# Mutating a helical minibinder against FliS

The site on the flagellar biosynthesis protein FliS from Aequoribacter fuscus poses a problem of mixed chemistry. Its largely helical surface sets leucines, isoleucines and aromatic rings among threonines and charged side chains, mostly glutamates. A binder has to cover the nonpolar parts without cutting polar groups off from water or other partners.

Target sequence: MLFKEVTSFLNTWDYHRSNRDIAGKVECVNKAIQILLGLKECLDTDAGGSLAETLSELYDYCIRIIIRANAQNDEQRMREVLFIISELNLAWETIPPSYHNFRSVKS

Starting minibinder, 73 residues: MSEENFIGALILGVLLYVLAKEKGYSEETRKMLAEKYRKLLKDNNITPEEAVKELSNMSDEEFEEFLKNLANQ

Predicted complex (target, then binder):
């Protein structure tokens, strides 16, 4: 799952930050951003509705925060963006297998 | 509620979480507000398209009041 790869890179970012490995830190950020940009690009290709636009904006927000947190060595801000990414991943994994066809409405 | 509405509600909760930071809410409060917002959408059968339109049409004052009302639920 691509979201899990982003999370893995950002956890590795924290390791490199702690060890003052600037090159490793930047490499992790670049990999995470490349995945998020790819997800955004796929979403724009499937374009439709305000929901797709909202998700695209959330991806943009995450990318901006990742860049800022890396530049500022801001562990807390990076942890906040990891939470956002994990929530998006959880939402995706919460989707029943029937989402590709049909699913029941619970409410 | 369709599967698209279920997915939309989850995503809109994340959007609310992000937006509430600008209004000074703590991380724990924002998580609570996101859960309450998702429940609000579900209980009132609000579609994701309706929800996004409502949020984008709110003034800053309207959004602040919305969050306060949501916190009181």
């Amino acid at each position: 799952m691509l979201f899990k790869e982003v999370t893995s890179f950002l956890n590795t970012w924290d390791y490199h930050r702690s060890n003052r490995d600037i090159a490793g830190k930047v490499e992790c950020v670049n990999k995470a951003i490349q995945i998020l940009l790819g997800l955004k690009e796929c979403l724009d290709t499937d374009a439709g509705g305000s929901l797709a636009e909202t998700l695209s904006e959330l991806y943009d927000y995450c990318i901006r925060i990742i860049i800022r947190a890396n530049a500022q060595n801001d562990e807390q801000r990076m942890r906040e963006v990891l939470f956002i990414i994990s929530e998006l991943n959880l939402a995706w994994e919460t989707i029943p297998p029937s989402y590709h066809n049909f699913r029941s409405v619970k409410s | 509620m369709s599967e698209e509405n279920f997915i939309g509600a989850l995503i809109l909760g994340v959007l609310l979480y992000v937006l509430a930071k600008e209004k000074g809410y703590s991380e724990e409060t924002r998580k609570m507000l996101a859960e309450k917002y998702r429940k609000l959408l579900k209980d009132n059968n609000i579609t994701p398209e309706e929800a996004v339109k409502e949020l984008s049409n709110m003034s800053d004052e309207e959004f602040e009041e919305f969050l306060k009302n949501l916190a009181n639920q």

The starting model laid the binder's first helix along the site, with the second and third helices at its edges. All structures and effects on binding described here were computed predictions, not measurements. Each round mutated the working design, the best binder up to that point, and mutations were carried forward only where stated.

## Round 1: Ser2→Gln and Tyr17→Leu

Binder Ser2 sat in a loop with no steady target contact, while Tyr17, in the first helix, rested against target Phe83 and Ile84. The pair was predicted to be damaging.

The variant could not be placed on the target with confidence, so its contacts were unknown. Leucine may have covered the nonpolar patch less well than an aromatic ring, but neither mutation was tested alone.

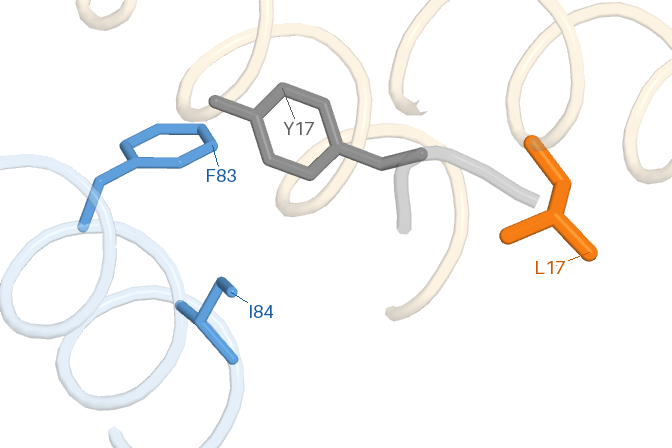
Tyr17→Leu, with the variant laid onto the earlier design's pose, showing the old side chain in gray, the new one in orange and target Phe83 and Ile84 in blue. These views use one predicted model apiece and draw its polar contacts as dashes; the discussion ignores those that don't recur across predictions.

## Round 2: Glu3→Trp and Ala34→Met

Glu3, at the start of the binder's first helix, lay against target Tyr99, and Ala34 in the second helix had no consistent partner. Predicted affinity was much higher, and this variant became the working design.

Trp3 spread across target Ile95, Pro96 and Tyr99, while Met34 reached target Phe83 and Glu87. An indole offers a broad face to proline and tyrosine rings, and methionine can span a gap that alanine cannot. Both probably buried more surface, though their shares of the gain could not be separated.

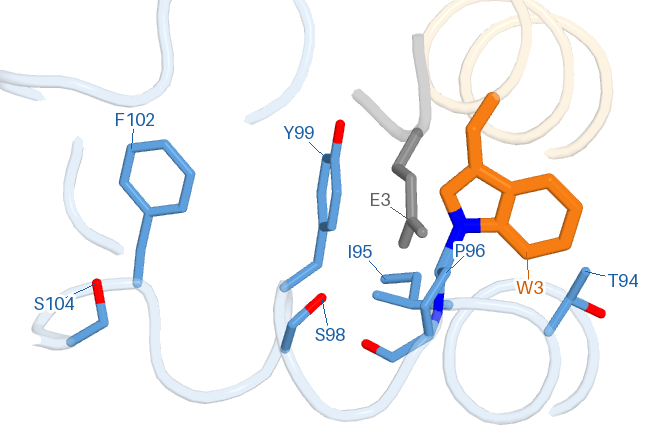
Glu3→Trp beside target Ile95, Pro96, Tyr99 and their neighbors.

## Round 3: Arg30→Tyr

From the binder's second helix, Arg30 formed a salt bridge with target Glu80. The calculation strongly disfavored tyrosine here.

No reliable binding pose emerged. A likely cause was the loss of the positive charge, since a neutral phenol cannot form an ion pair with a carboxylate.

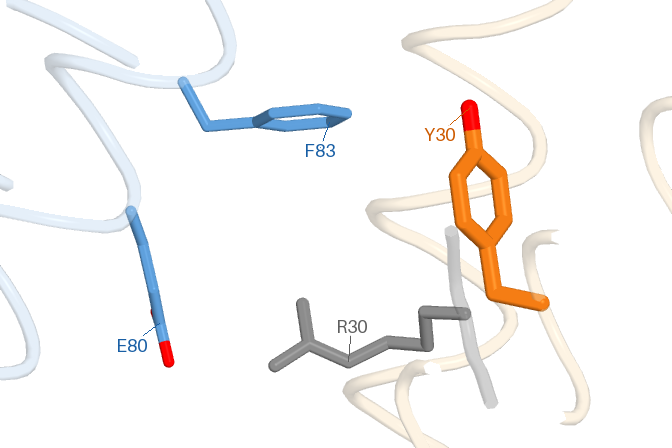
Arg30→Tyr with target Glu80 and Phe83.

## Round 4: Glu4→Asp and Leu12→Ile

Both positions were on the fringe of the first helix's contact surface, where Glu4 grazed target Leu51 and Leu12 grazed target Thr54. Together the mutations lowered predicted affinity.

Asp4 remained marginal, and Ile12 settled against target Leu51, so the contacts did not explain the loss. Both new residues generally favor helices less than those they replaced, which may have mattered.

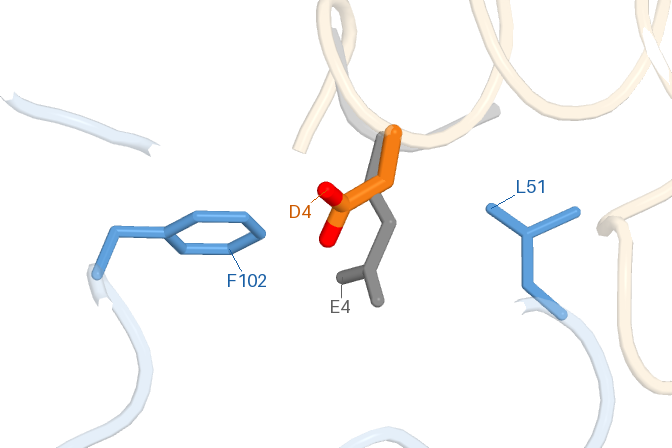
Glu4→Asp with target Leu51 and Phe102.

## Round 5: Ile7→Val and Val18→Ile

In the first helix, Ile7 touched target Thr94 and Ile95, and Val18 touched target Tyr61. The exchange was predicted to be tolerated, with no clear gain, and was not kept.

Val7 held the same partners, and Ile18 added target Ile84. Binder Leu15 also shifted from target Thr54 to Leu58. Both mutations preserved a nonpolar, β-branched side chain, so each may have been harmless, or their effects may have canceled.

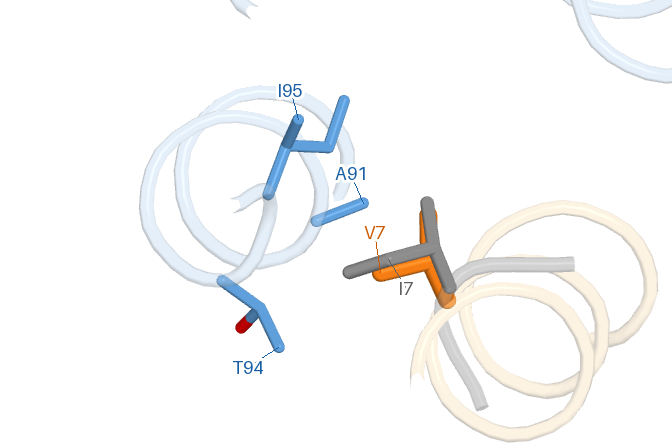
Ile7→Val with target Ala91, Thr94 and Ile95.

## Round 6: Tyr17→Phe and Val18→Ala

These first-helix neighbors covered separate patches, Tyr17 on target Phe83 and Ile84 and Val18 on target Tyr61. Trimming both was predicted to be very damaging.

Phe17 retained target Phe83 but lost Ile84, and Ala18 still met Tyr61. Farther off, binder Pro48 left target Leu51. Thinner packing was a plausible cause, although the missing hydroxyl and the missing methyl groups could not be judged separately.

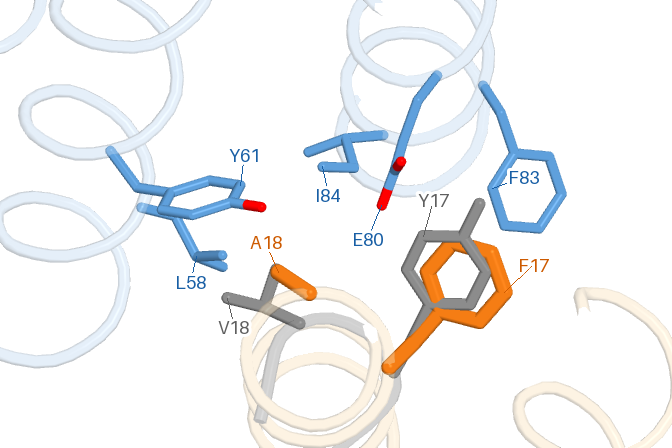
Tyr17→Phe and Val18→Ala among target Leu58, Tyr61, Glu80, Phe83 and Ile84.

## Round 7: Gly8→Tyr and Leu15→Ile

Gly8 of the first helix only brushed target Leu51, and Leu15, two turns along, leaned on target Thr54. Predicted affinity fell sharply.

Tyr8 packed against target Leu51, Ile15 stayed on Thr54, and binder Tyr17 gained target Glu80. However, binder Ile11 lost target Leu51 and binder Val14 lost target Leu88. The bulky ring may have displaced existing packing, though isoleucine could also have contributed.

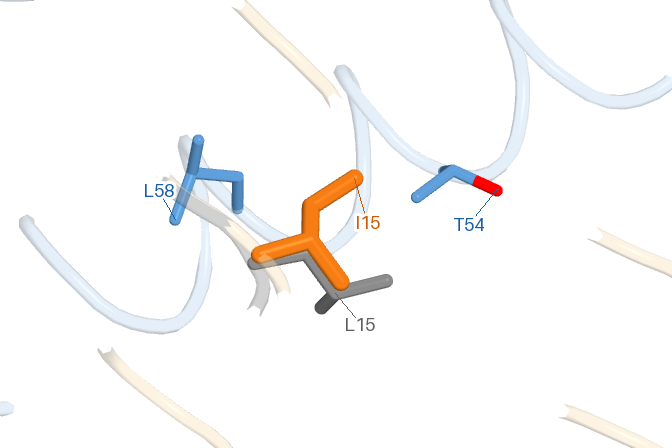
Leu15→Ile with target Thr54 and Leu58.

## Round 8: Lys31→Tyr

Lys31, in the second helix, lay against target Phe83. Tyrosine was disfavored by the calculation.

The new ring also met Phe83, and binder Tyr17 picked up target Glu80, but binder Met34 lost target Glu87. A rigid ring may have fitted among its neighbors less easily than a flexible chain. It also removed a positive charge near an acidic stretch of the target.

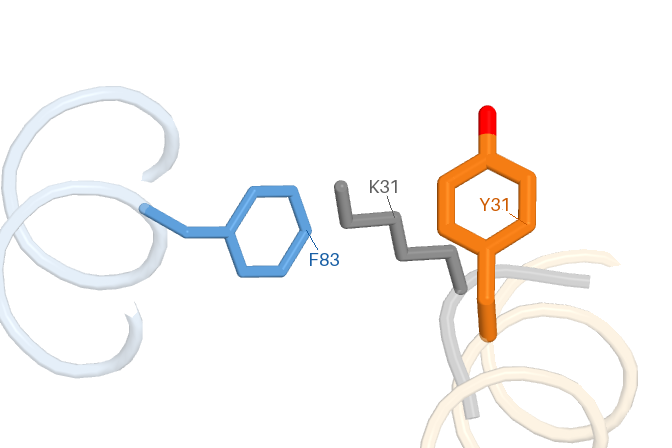
Lys31→Tyr beside target Phe83.

## Round 9: Arg30→Lys

This mutation changed the basic side chain that the second helix paired with target Glu80. Predicted affinity was lower with lysine.

Lys30 still formed the salt bridge, and the penalty was smaller than with tyrosine. Charge therefore seemed to be only part of the requirement, with arginine's longer reach and planar guanidinium group perhaps giving better geometry.

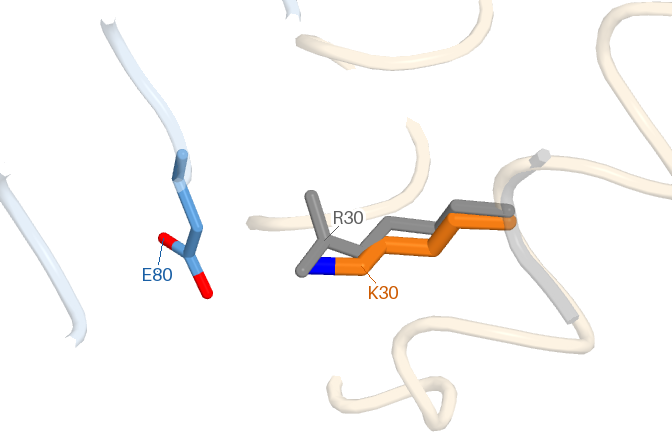
Arg30→Lys beside target Glu80.

## Round 10: Gly8→Ala and Val18→Met

Along the first helix, Gly8 made glancing contact with target Leu51 and Val18 sat against target Tyr61. The combination was strongly disfavored by the calculation.

Ala8 packed against Leu51, and Met18 reached target Leu58 and Ile84 as well as Tyr61, yet binder Pro48 lost Leu51. As in round 7, a side chain at position 8 came with lost packing elsewhere on that leucine. This suggested crowding, but methionine could equally have been responsible.

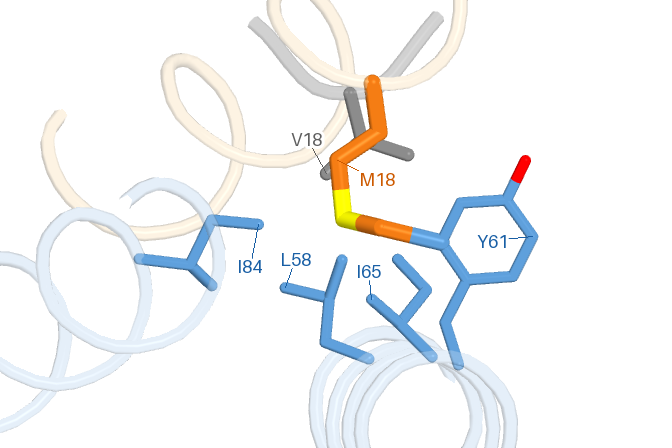
Val18→Met among target Leu58, Tyr61, Ile65 and Ile84.

## Round 11: Val14→Ile

Val14 occupied the middle of the first helix, surrounded by target Leu58, Ile84, Glu87 and Leu88. Isoleucine was predicted to be advantageous, and it joined Trp3 and Met34 in the working design.

Ile14 contacted target Leu58, Glu87 and Leu88 but no longer Ile84, so the gain did not come from new partners. Its extra carbon probably filled the space between the leucines more snugly while preserving the β-branched shape.

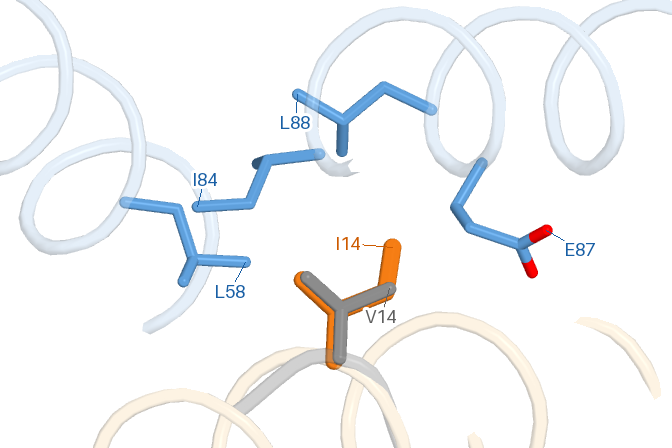
Val14→Ile among target Leu58, Ile84, Glu87 and Leu88.

## Round 12: Leu12→Glu

Leu12, on the flank of the first helix, now skimmed target Leu51 and Thr54. Glutamate left predicted affinity about the same, and leucine was retained.

Glu12 lay against target Thr54 and formed a hydrogen bond with it. At an edge position, such a bond may do little more than replace bonds to water.

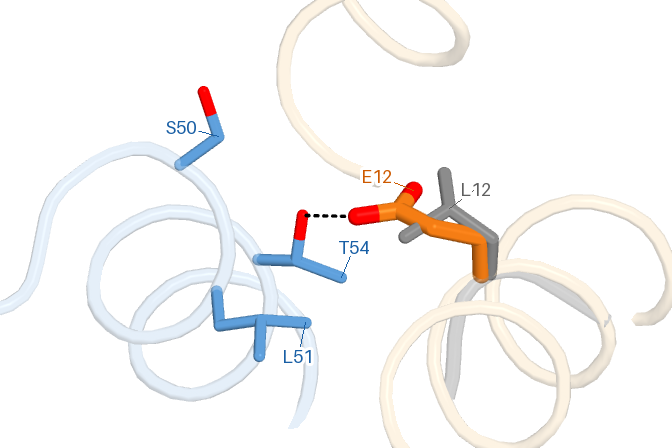
Leu12→Glu with target Ser50, Leu51 and Thr54.

## Round 13: Ile14→Ala

Binder Ile14 was nestled against target Leu58, Glu87 and Leu88. With alanine, predicted affinity was far lower.

Ala14 scarcely reached Leu58. Nearby, binder Ile7 gained target Ala91, and binder Leu10 traded target Thr94 for Leu90. The order of isoleucine over valine, with alanine well behind isoleucine, suggested that this central position needed nonpolar volume.

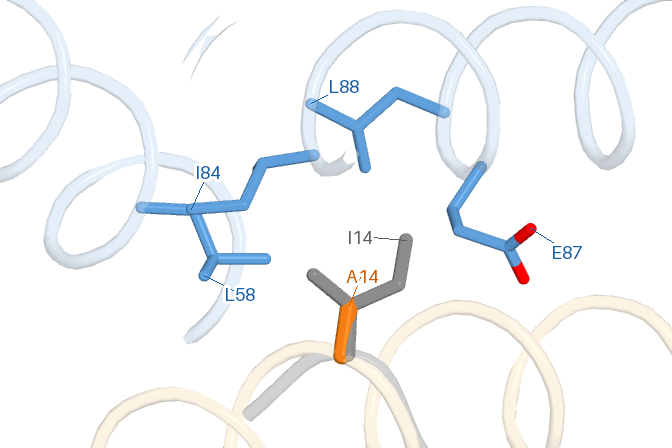
Ile14→Ala among target Leu58, Ile84, Glu87 and Leu88.

## Round 14: Trp3→Val and Val18→Leu

Toward opposite ends of the first helix, Trp3 covered target Ile95, Pro96 and Tyr99, and Val18 met target Tyr61. These mutations were predicted to be highly damaging.

Val3 kept Pro96 and Tyr99 but lost Ile95. Leu18 added target Ile84, while binder Tyr17 lost that same residue. Removing the indole probably gave up useful coverage, and leucine may have competed with its neighbor, but the pairing left the cause unresolved.

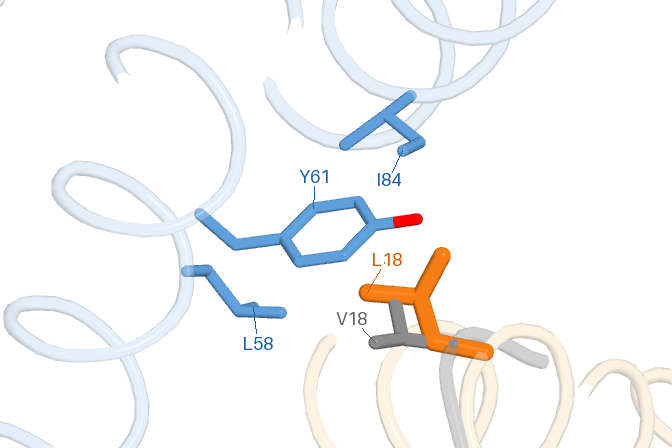
Val18→Leu with target Leu58, Tyr61 and Ile84.

## Round 15: Lys31→Arg

The second helix's Lys31 rested on target Phe83. Arginine was predicted to be tolerated, with essentially no change, and was not adopted.

Arg31 kept that contact, although binder Leu10 lost target Thr94. Taken with the tyrosine result, this suggested that either long, flexible, positive side chain suited the position.

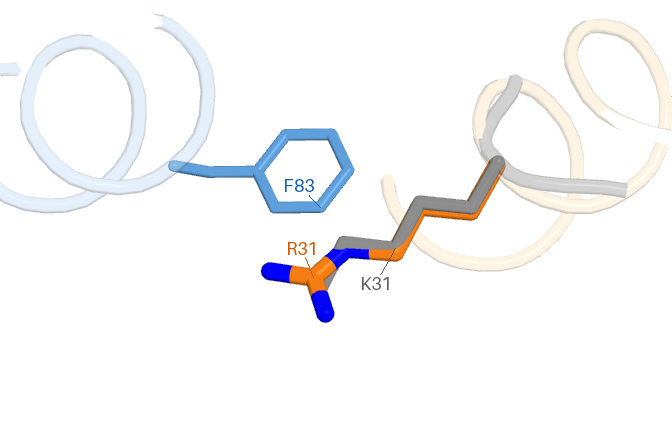
Lys31→Arg beside target Phe83.

## Round 16: Arg38→His

Arg38, farther along the second helix, made a salt bridge to target Glu87. The calculation heavily disfavored the mutation.

His38 had no stable target contact, and the binder's pose shifted. Binder Leu10 lost target Thr94, and binder Glu35 moved away from the like charge of target Glu87. Histidine is shorter and mostly neutral, so the lost salt bridge probably outweighed any relief from repulsion.

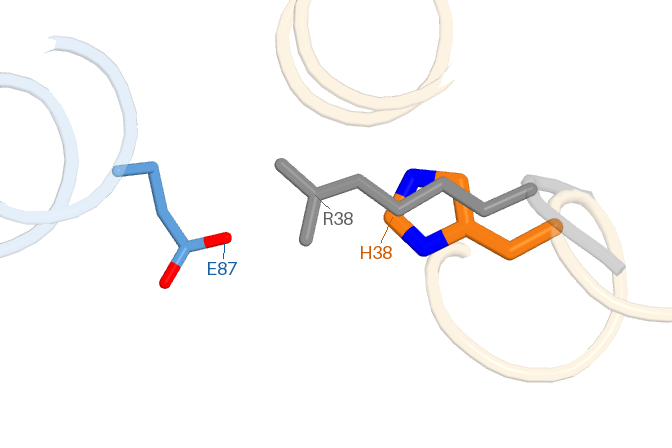
Arg38→His with target Glu87.

## Round 17: Leu15→Ile

Leu15, which touched target Thr54 from the first helix, was this time mutated alone. Predicted affinity dropped.

Ile15 kept Thr54 and added target Leu58, but binder Ile11 lost Thr54. Branching near the backbone may have disturbed the adjacent helical turn. The larger loss in round 7 hinted that Gly8→Tyr had carried its own cost, although the working design had since changed.

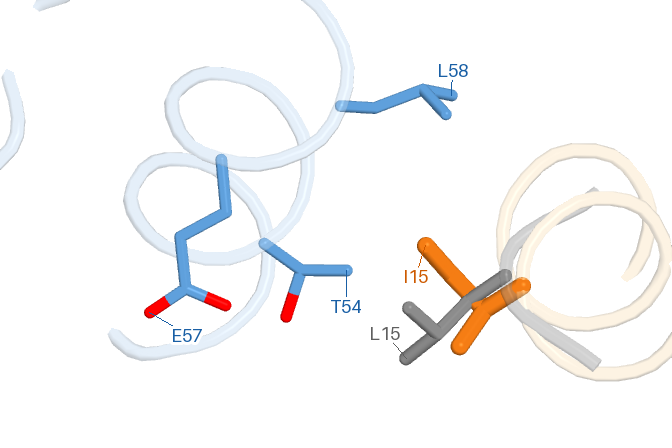
Leu15→Ile with target Thr54, Glu57 and Leu58.

## Round 18: Tyr17→Ile and Pro48→Gln

Tyr17 in the first helix lay on target Phe83 and Ile84, and Pro48 in the third helix lay on target Leu51. The variant's predicted affinity was much lower.

Its pose was too uncertain to assign contacts. Every replacement of Tyr17 had been disfavored, consistent with a need for tyrosine, but each had come with a second mutation. Here, a polar glutamine facing a leucine offered another explanation.

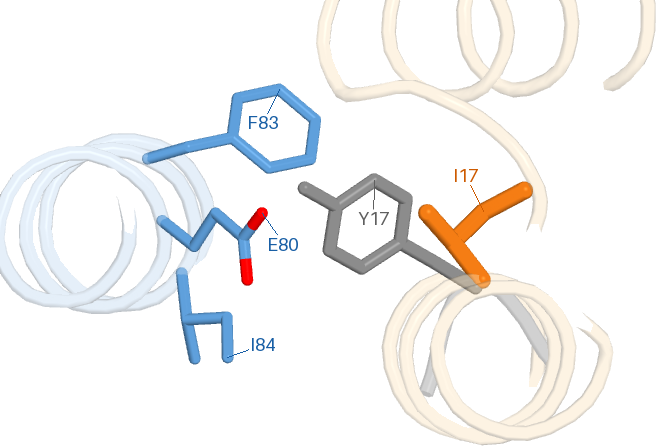
Tyr17→Ile with target Glu80, Phe83 and Ile84.

## The design with Glu3→Trp, Val14→Ile and Ala34→Met

The best design overall was the one reached in round 11. Its interface was modeled with confidence, and its predicted affinity was far higher than that of the starting binder.

Final sequence: MSWENFIGALILGILLYVLAKEKGYSEETRKMLMEKYRKLLKDNNITPEEAVKELSNMSDEEFEEFLKNLANQ

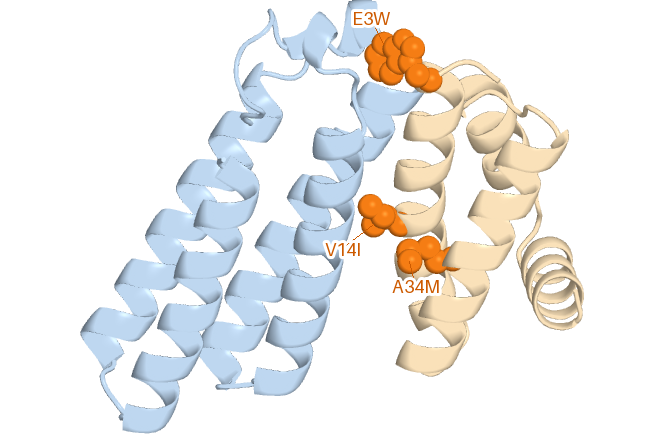
The whole final complex, with the target in pale blue, the binder in pale orange and the side chains that differ from the start as orange spheres.

The predictions favored a continuous nonpolar face on the binder's first helix, with Phe6, Ile7, Leu10 and Ile11 leading to an isoleucine at position 14 that met target Leu58 and Leu88. Leucine was preferred to isoleucine at binder position 15. The largest gain came jointly from tryptophan at position 3, over target Ile95, Pro96 and Tyr99, and methionine at position 34, against target Phe83 and Glu87. Paired mutations gave more tentative support for keeping binder Gly8, Tyr17 and a β-branched residue at position 18.

On the second helix, the calculation favored arginines at positions 30 and 38, opposite target Glu80 and Glu87, and accepted lysine or arginine at position 31. It argued against removing those charges, substituting lysine at position 30 or shrinking position 14 to alanine. Extra contacts were not enough in themselves: a hydrogen bond at the edge brought no predicted gain, and several variants that added packing while displacing a neighbor's were disfavored.